# A minibinder against signal peptidase I

The target, signal peptidase I from the Terrabacteria group: KISKSLNHLKSGDVIVFHQNSNNDFIKRLIGKPGDHIEYKNDKLYINKNYIKEPYLDYNKKMNNSSENLTEDFNVSNIKGSKNKMIIPKDKYLVLGDNRTNSIDSRYSEVGLISKKQIVGKVILRFWPFNDMKYNFNR

The starting binder: EFEMDFSLKEEIKILKRMLKTVKNKEMKKEVKDAIKKLEEYAKEGKSAKEFSELFFEILQKILQND

Co-folded model of the target and the binder:
């Protein structure tokens, strides 16, 4: 379900946001204001700490390619960053879980999104056992 | 709970706005079919559990495939 409460947004949360006046996207929040974000060799570093991304395991299994799922990039290359390596105030970095096909912050059509664009946060139900249907934040 | 934050109609509206950007033809059809089922669930007062299960299922598929 989607919650309107945007308190305590953190890396790994799944959010729905307005891409524009007509379109909504569902993507994973990776970076929040103040975060230093870098992808290097298919690994995520937040504030220079390596962060595991278990939510990509499904797409890794389905992808029979040895290529990296997520190309190297950092925040300064993202629209809205003001060419800085740190995510500005009121901005968030979002990526889709299907990294090779997702239109997300890495594209100028999206860029860093503002908090007012966020419609809500997807919250897992009580059913977190091994059923993949409800594994948004595991 | 979702009913405390968004009504069933509002959740369906969100899916319709997402549908506009779904690129994969098979996924687009799945989302359209899910919307139709969810609209019937909302009108006929089907259980909140059945609605939630279908809604989460389609959101997860969109996130994973688009």
């Amino acid at each position: 379900k989607i919650s309107k409460s945007l308190n305590h947004l953190k890396s790994g949360d799944v959010i729905v946001f307005h891409q524009n006046s007509n379109n909504d996207f569902i993507k994973r929040l990776i970076g929040k204001p103040g975060d230093h974000i870098e992808y290097k060799n298919d690994k995520l570093y937040i504030n220079k700490n390596y962060i595991k991304e278990p939510y990509l395991d499904y797409n890794k299994k389905m992808n029979n390619s040895s290529e990296n799922l997520t190309e190297d990039f950092n925040v300064s290359n993202i629209k809205g960053s003001k060419n800085k390596m740190i995510i500005p105030k009121d901005k968030y970095l979002v990526l889709g879980d299907n990294r090779t096909n997702s239109i997300d912050s890495r594209y100028s059509e999206v860029g860093l999104i503002s908090k007012k664009q966020i419609v809500g946060k997807v919250i897992l139900r009580f059913w977190p056992f091994n059923d993949m249907k409800y594994n948004f934040n595991r | 709970e979702f009913e405390m934050d968004f009504s069933l109609k509002e959740e369906i509206k969100i899916l319709k706005r997402m549908l506009k950007t779904v690129k994969n033809k098979e996924m687009k059809k799945e989302v359209k079919d899910a919307i139709k089922k969810l609209e019937e669930y909302a009108k006929e007062g089907k259980s909140a559990k059945e609605f939630s299960e279908l809604f989460f299922e389609i959101l997860q598929k969109i996130l994973q495939n688009d």

All structures and binding outcomes here were computed, not measured in a laboratory.

## Side chains along helices 1 and 3

With F56W and L63V, the complex was predicted to form less readily than with the starting binder, which remained the parent sequence. In helix 3, Phe56 had rested against the target's Tyr134 and Phe136, whereas Trp56 met Leu124. Val63 kept Leu63's contact with target Asp97 and reached Ile26, but lost Val14, Lys27 and Phe136. Binder Arg17 also lost its backbone hydrogen bond to target Asp24. Both swaps preserved hydrophobicity, so shape probably mattered.

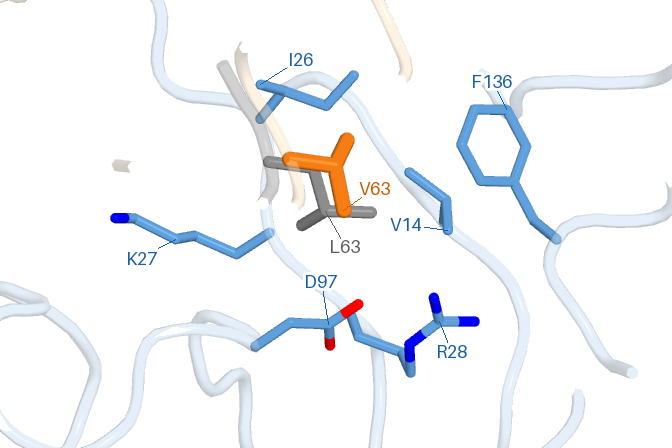
L63V, with the old side chain gray, the new one orange, and target residues including Val14, Ile26, Asp97 and Phe136 blue. Only one of the repeated predictions is pictured each time, with dashes for its possible hydrogen bonds; the text counts only contacts that most of the models share.

F2Y and I14K produced far looser predicted binding than the parent sequence, with no reliable placement on the target. Loop residue Phe2 had made no lasting contact, while Ile14 in helix 1 had lain against target Ile2. Putting a charge beside that hydrocarbon was the likelier problem.

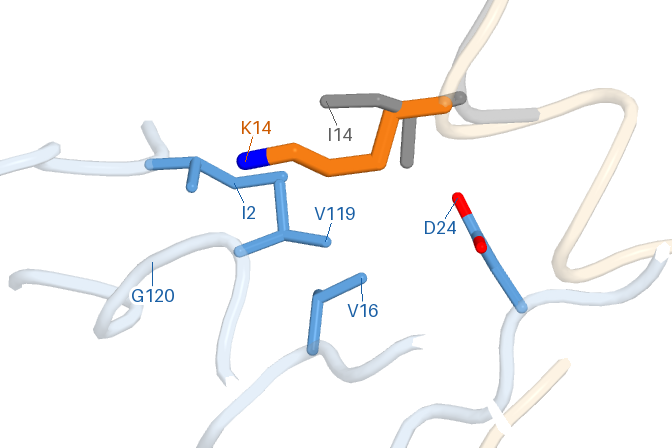
I14K overlaid on the parent's pose, near target Ile2, Val16 and Val119.

The R17H, K23I and N65D mutant was predicted to bind far worse, and its position was uncertain. In helix 1, Arg17 had formed a salt bridge with target Asp24 and hydrogen bonds to His18 and the Ser21 backbone. Histidine, shorter and mostly neutral, probably could not replace it. Binder Lys23 had only grazed target Ile103, and Asn65 had made a backbone hydrogen bond to target Asn98.

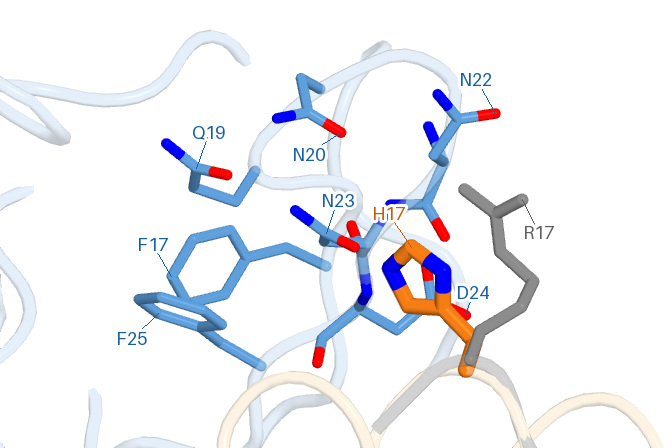
R17H overlaid on the parent's pose, near target Asn20, Asn22 and Asp24.

Next came K20N, F55W and D66L, giving a far looser predicted binder that could not be placed reliably. Lys20 and the terminal Asp66 had made backbone-mediated hydrogen bonds to target Asn22 and Lys27, respectively, while Phe55 in helix 3 had touched target Lys1 and Ile2. Disturbing any of these could have contributed.

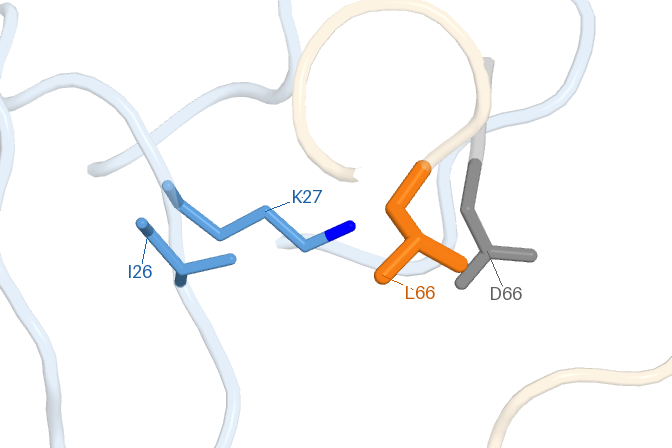
D66L beside target Ile26 and Lys27.

With D5G and L59K, the complex was expected to form far less readily, and no dependable arrangement emerged. Loop residue Asp5 had only brushed the target, but Leu59 in helix 3 had nestled among the target's Ile2, Ile26 and Val122. Burying lysine's charge among such residues is costly, which may explain the result.

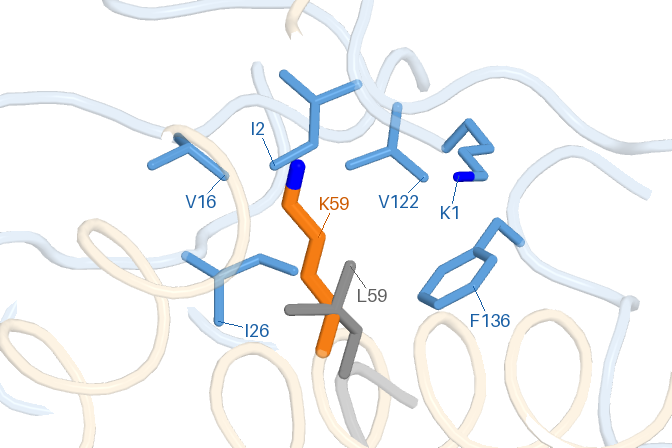
L59K overlaid on the parent's pose, near target Ile2, Ile26 and Val122.

## The interface rim and the binder's ends

L8A and E57K produced about the same predicted binding as the parent sequence and were not kept. Leu8 in helix 1 had grazed target Lys1, while Ala8 had no lasting partner, nor did either residue at position 57 in helix 3. These sites apparently contributed little.

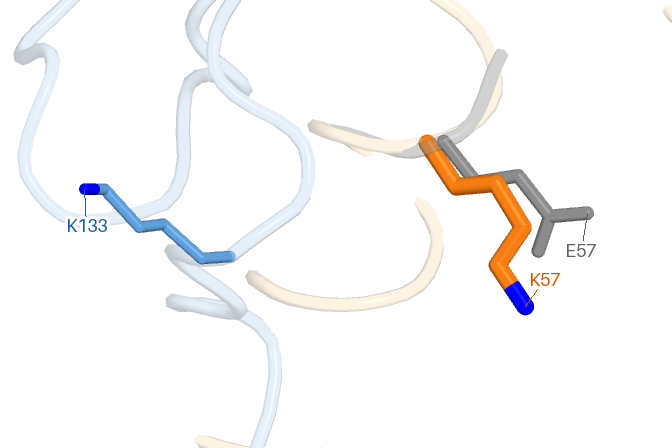
E57K near target Lys133.

The E1M, Q64I and N65L mutant was predicted to bind better and became the parent sequence. Met1 brushed target Arg125. At the end of helix 3, Ile64 and Leu65 preserved the contact with target Tyr58 and the backbone hydrogen bonds to Asn59 and Asn98. Binder Lys61 now reached target Phe136, and Leu63 gained a backbone hydrogen bond with target Asp97, although Ile14 loosened from target Ile2 and Asp66 lost its bond to target Lys27. The more hydrophobic helix end may have settled better, but no single swap could be credited.

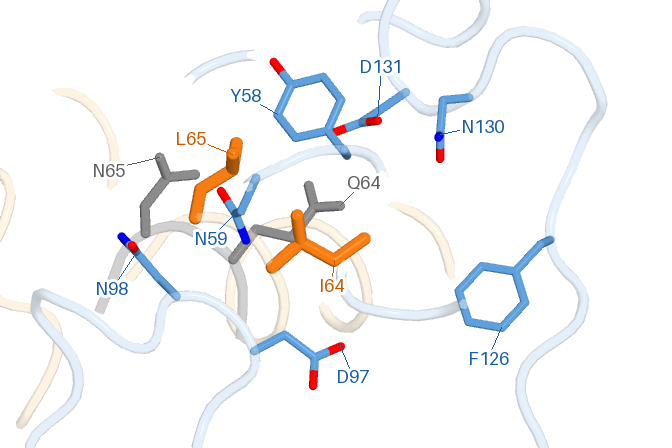
Q64I and N65L near target Tyr58, Asn59, Asp97 and Asn98.

E57I and I62K followed, and the resulting binder was modelled as far looser. In this parent, Glu57 had touched target Tyr134, a contact Ile57 lacked. Further along helix 3, Lys62 met target Ile26 as Ile62 had, but brought a charge toward a nonpolar partner. The contact survived, probably with less suitable chemistry.

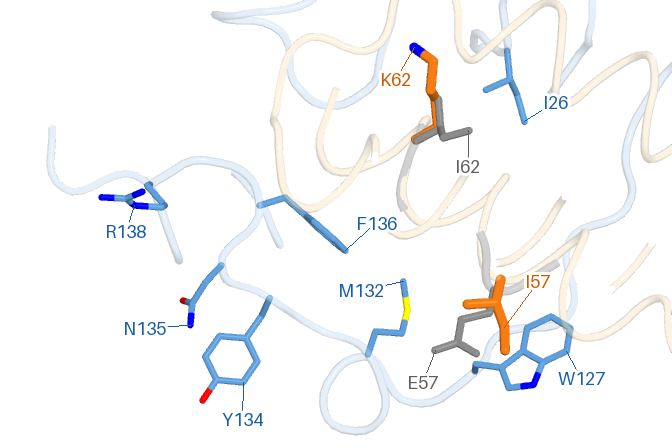
E57I and I62K near target Ile26, Tyr134 and Phe136.

With E11Q and L65N, the complex was predicted to form about as readily, and the parent sequence stayed. Position 11 in helix 1 had no steady partner before or after. Asn65 kept the backbone hydrogen bond to target Asn98, while binder Asp66 regained target Lys27 and Lys61 lost target Phe136. This suggested that Leu65 was not essential to the earlier gain.

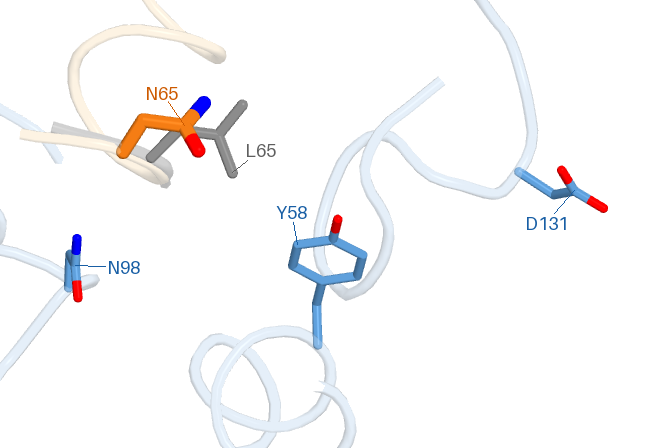
L65N near target Tyr58, Asn98 and Asp131.

D5F, I14R and D66L produced far looser predicted binding, without a trustworthy pose. In this parent, Asp5 had shared a backbone hydrogen bond with target Lys1, and Asp66 had made only glancing contacts. Ile14 had lightly touched the target's Ile2, Val16 and Asp24. A charge at position 14 was again a suspect, though the other swaps clouded the inference.

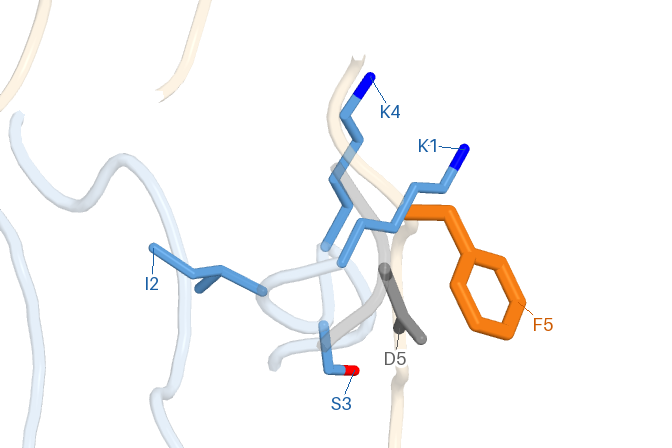
D5F overlaid on the parent's pose, beside target Lys1 through Lys4.

## Around the target's Asp24, Ile26 and Phe136

The R17V, K61R and L65K mutant was predicted to bind far worse. Val17 still touched target Asp24, but arginine's salt bridge and hydrogen bonds were gone, as was binder Lys20's bond to target Asn22. Arg61 and Lys65 retained their predecessors' contacts with target Phe136 and Asn98, pointing to position 17 as the likeliest cause.

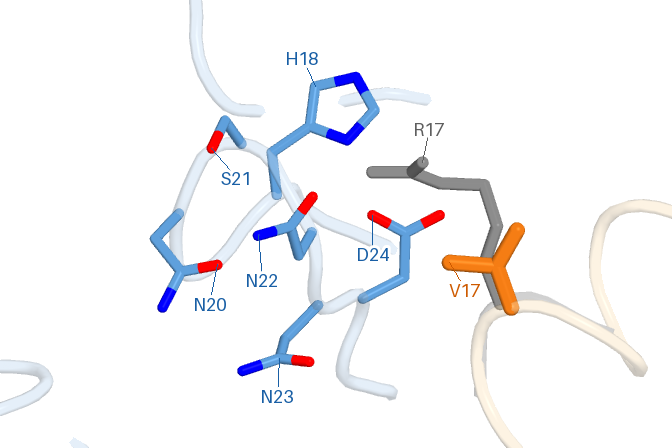
R17V near target His18, Ser21, Asn22 and Asp24.

R17K, M18R and E57K came next, yielding a far looser predicted binder with no settled position. Lysine kept the charge at position 17 but lacked arginine's broad, hydrogen-bonding guanidinium group. Neighbouring Met18 had lain against the target's Val16, Asp24 and Ile26, a largely nonpolar patch that probably disfavored arginine. E57K had been tolerated earlier, though before Glu57 contacted target Tyr134.

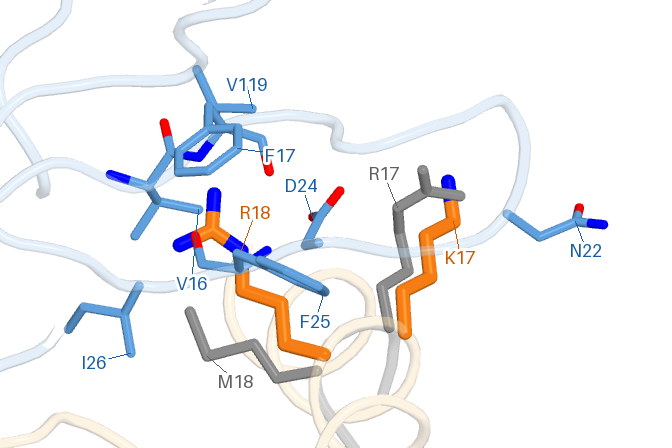
R17K and M18R overlaid on the parent's pose, near target Val16, Asp24 and Ile26.

With E30Q, I58F and L65Y, the complex was expected to form less readily. Gln30 in helix 2 newly grazed target Phe136, and position 58 in helix 3 still had no steady partner. Tyr65 kept the bond to target Asn98 and added packing and a hydrogen bond with Tyr58. These contacts did not explain the decline.

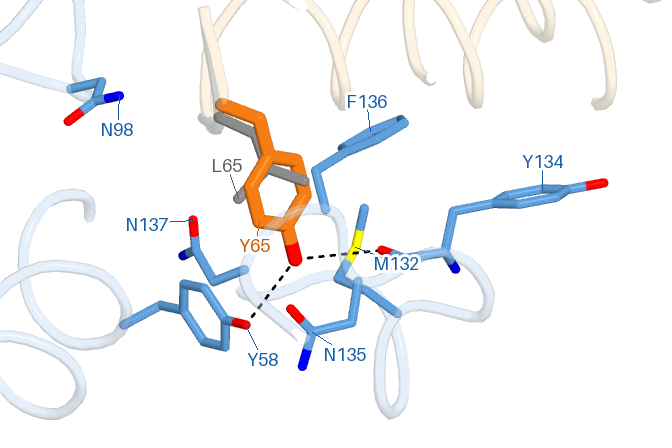
L65Y near target Tyr58, Asn98 and Phe136.

I14H and K37T produced far looser computed binding than the parent sequence. Position 37 in helix 2 stayed off the interface. Where Ile14 had made light contacts, His14 hydrogen-bonded to target Asp24 and pressed against Val119. However, the binder shifted, and its Asp5 and Phe6 lost packing against the target's Lys1, Ile2 and Val119. The new bond apparently could not repay that disruption.

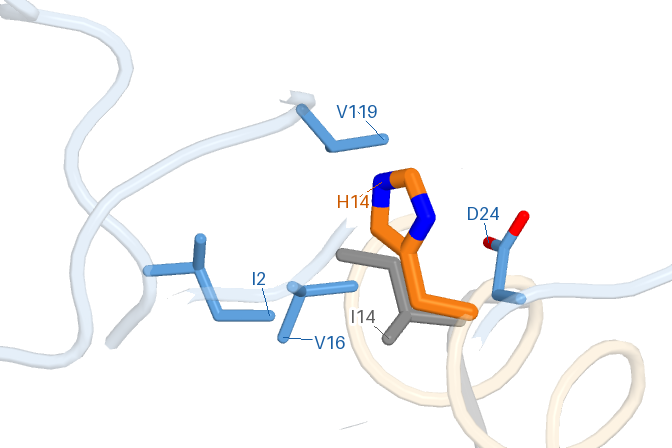
I14H among target Ile2, Val16, Asp24 and Val119.

The E10K and M18I mutant was predicted to bind better and became the parent sequence. In helix 1, Lys10 gave up Glu10's faint contact with target Lys4, while Ile18 kept methionine's target partners, Val16, Asp24 and Ile26. Binder Phe2 reached target Lys121, and Arg17 replaced Lys20 in bonding to the target's Asn22 backbone, though Leu63 left target Ile26. The more rigid isoleucine may have fitted more snugly, but its effect was not separated from that of E10K.

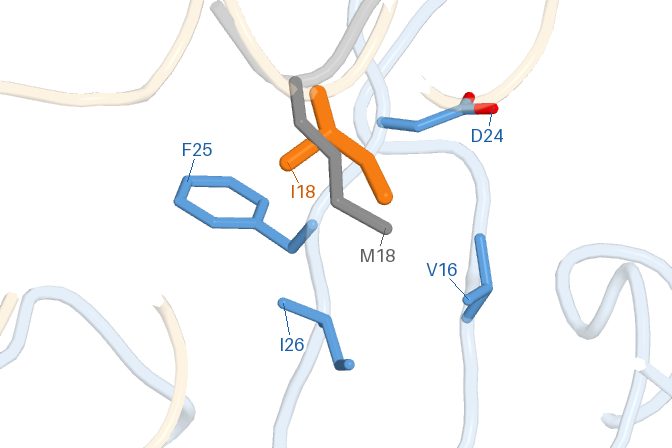
M18I beside target Val16, Asp24, Phe25 and Ile26.

I18N and E53V were then evaluated, and the result was a far looser predicted binder. Asn18 hydrogen-bonded to the target's Asp24 backbone and still met Ile26, but lost Val16. The pose moved, breaking hydrogen bonds from binder Thr21 and Lys23 to target Asp24 and Asn101. Val53 in helix 3 kept target Trp127 and added Asn135, so polarity at position 18 seemed the likelier cause.

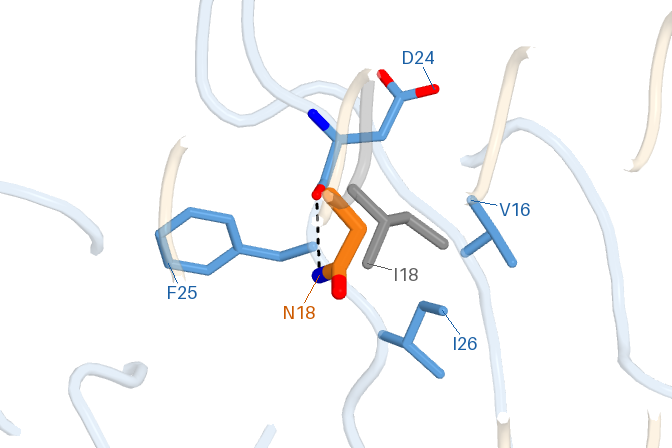
I18N beside target Val16, Asp24, Phe25 and Ile26.

With E11D, K20Q and K61W, the complex was predicted to form less readily. Positions 11 and 20 made faint contacts at most, and Trp61 leaned on target Phe136 as lysine had. Binder Phe2 lost target Lys121, Arg17 lost its bond to target Asn22, and Lys10 approached the similarly charged target Lys4. These indirect changes may have outweighed a new hydrogen bond from Glu57 to the target's Tyr134 backbone.

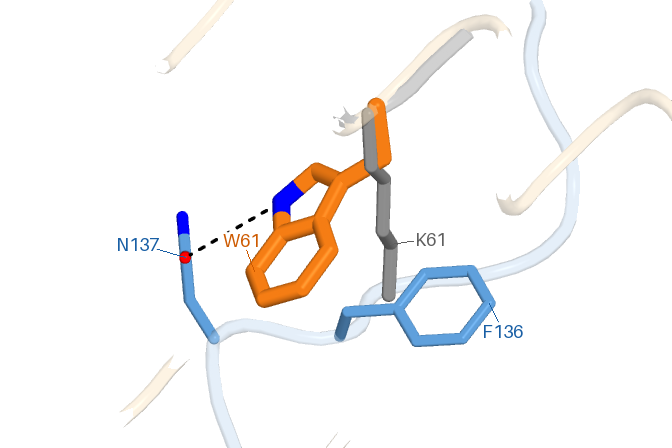
K61W beside target Phe136 and Asn137.

R17L and I62T produced far looser predicted binding, leaving the binder's placement unresolved. Leucine could not supply Arg17's salt bridge to target Asp24 or its side-chain hydrogen bonds, and threonine offered less hydrophobic surface than Ile62 had presented to target Ile26. Either loss could have mattered.

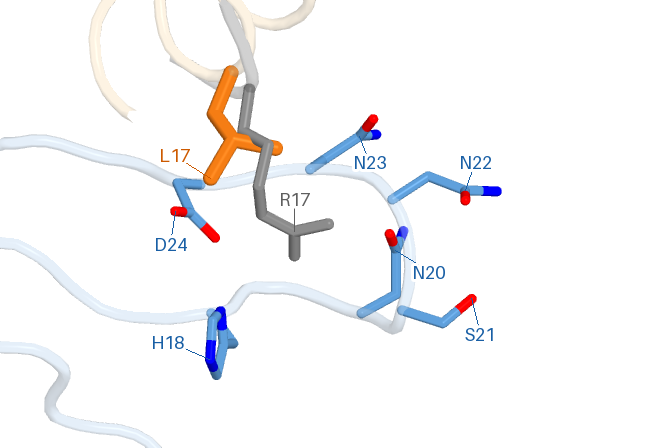
R17L overlaid on the parent's pose, near target His18, Asn22 and Asp24.

## The interface as a whole

The best design carried E1M, E10K, M18I, Q64I and N65L. It was predicted to bind far better than the starting binder, with a confidently modelled interface.

Its sequence: MFEMDFSLKKEIKILKRILKTVKNKEMKKEVKDAIKKLEEYAKEGKSAKEFSELFFEILQKILILD

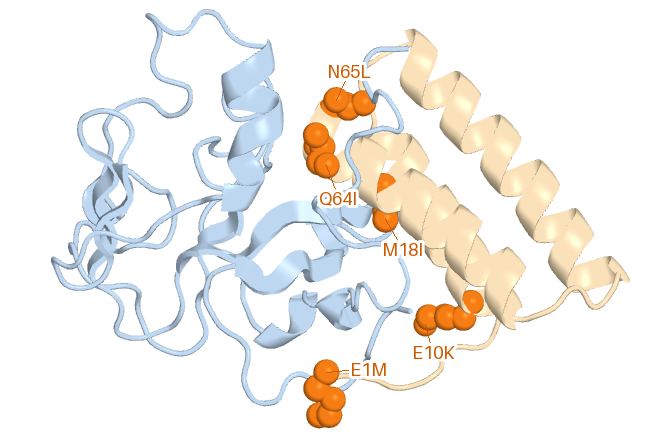
The final complex, with the target pale blue, the binder pale orange, and side chains that differ from the start as orange spheres.

Because swaps always came in groups, preferences at individual positions remained inferences. The predictions favored arginine at binder position 17, pairing with the target's Asp24 and hydrogen-bonding to His18 and the backbone from Asn20 to Asn22. Around it they favored aliphatic side chains: Ile14 against target Ile2 and Val119, Ile18 against target Val16 and Ile26, and Leu59 and Ile62 against target Ile26. They also supported keeping Phe56 against target Val122, Leu124 and Trp127, and Leu63 against target Val14, Lys27 and Asp97. Ile64 suited target Tyr58, while position 65 accepted leucine or asparagine.

The changes the predictions argued against were replacing Arg17, placing charged or polar residues at binder positions 14, 18, 59 or 62, and gaining a hydrogen bond at the expense of the surrounding hydrophobic packing.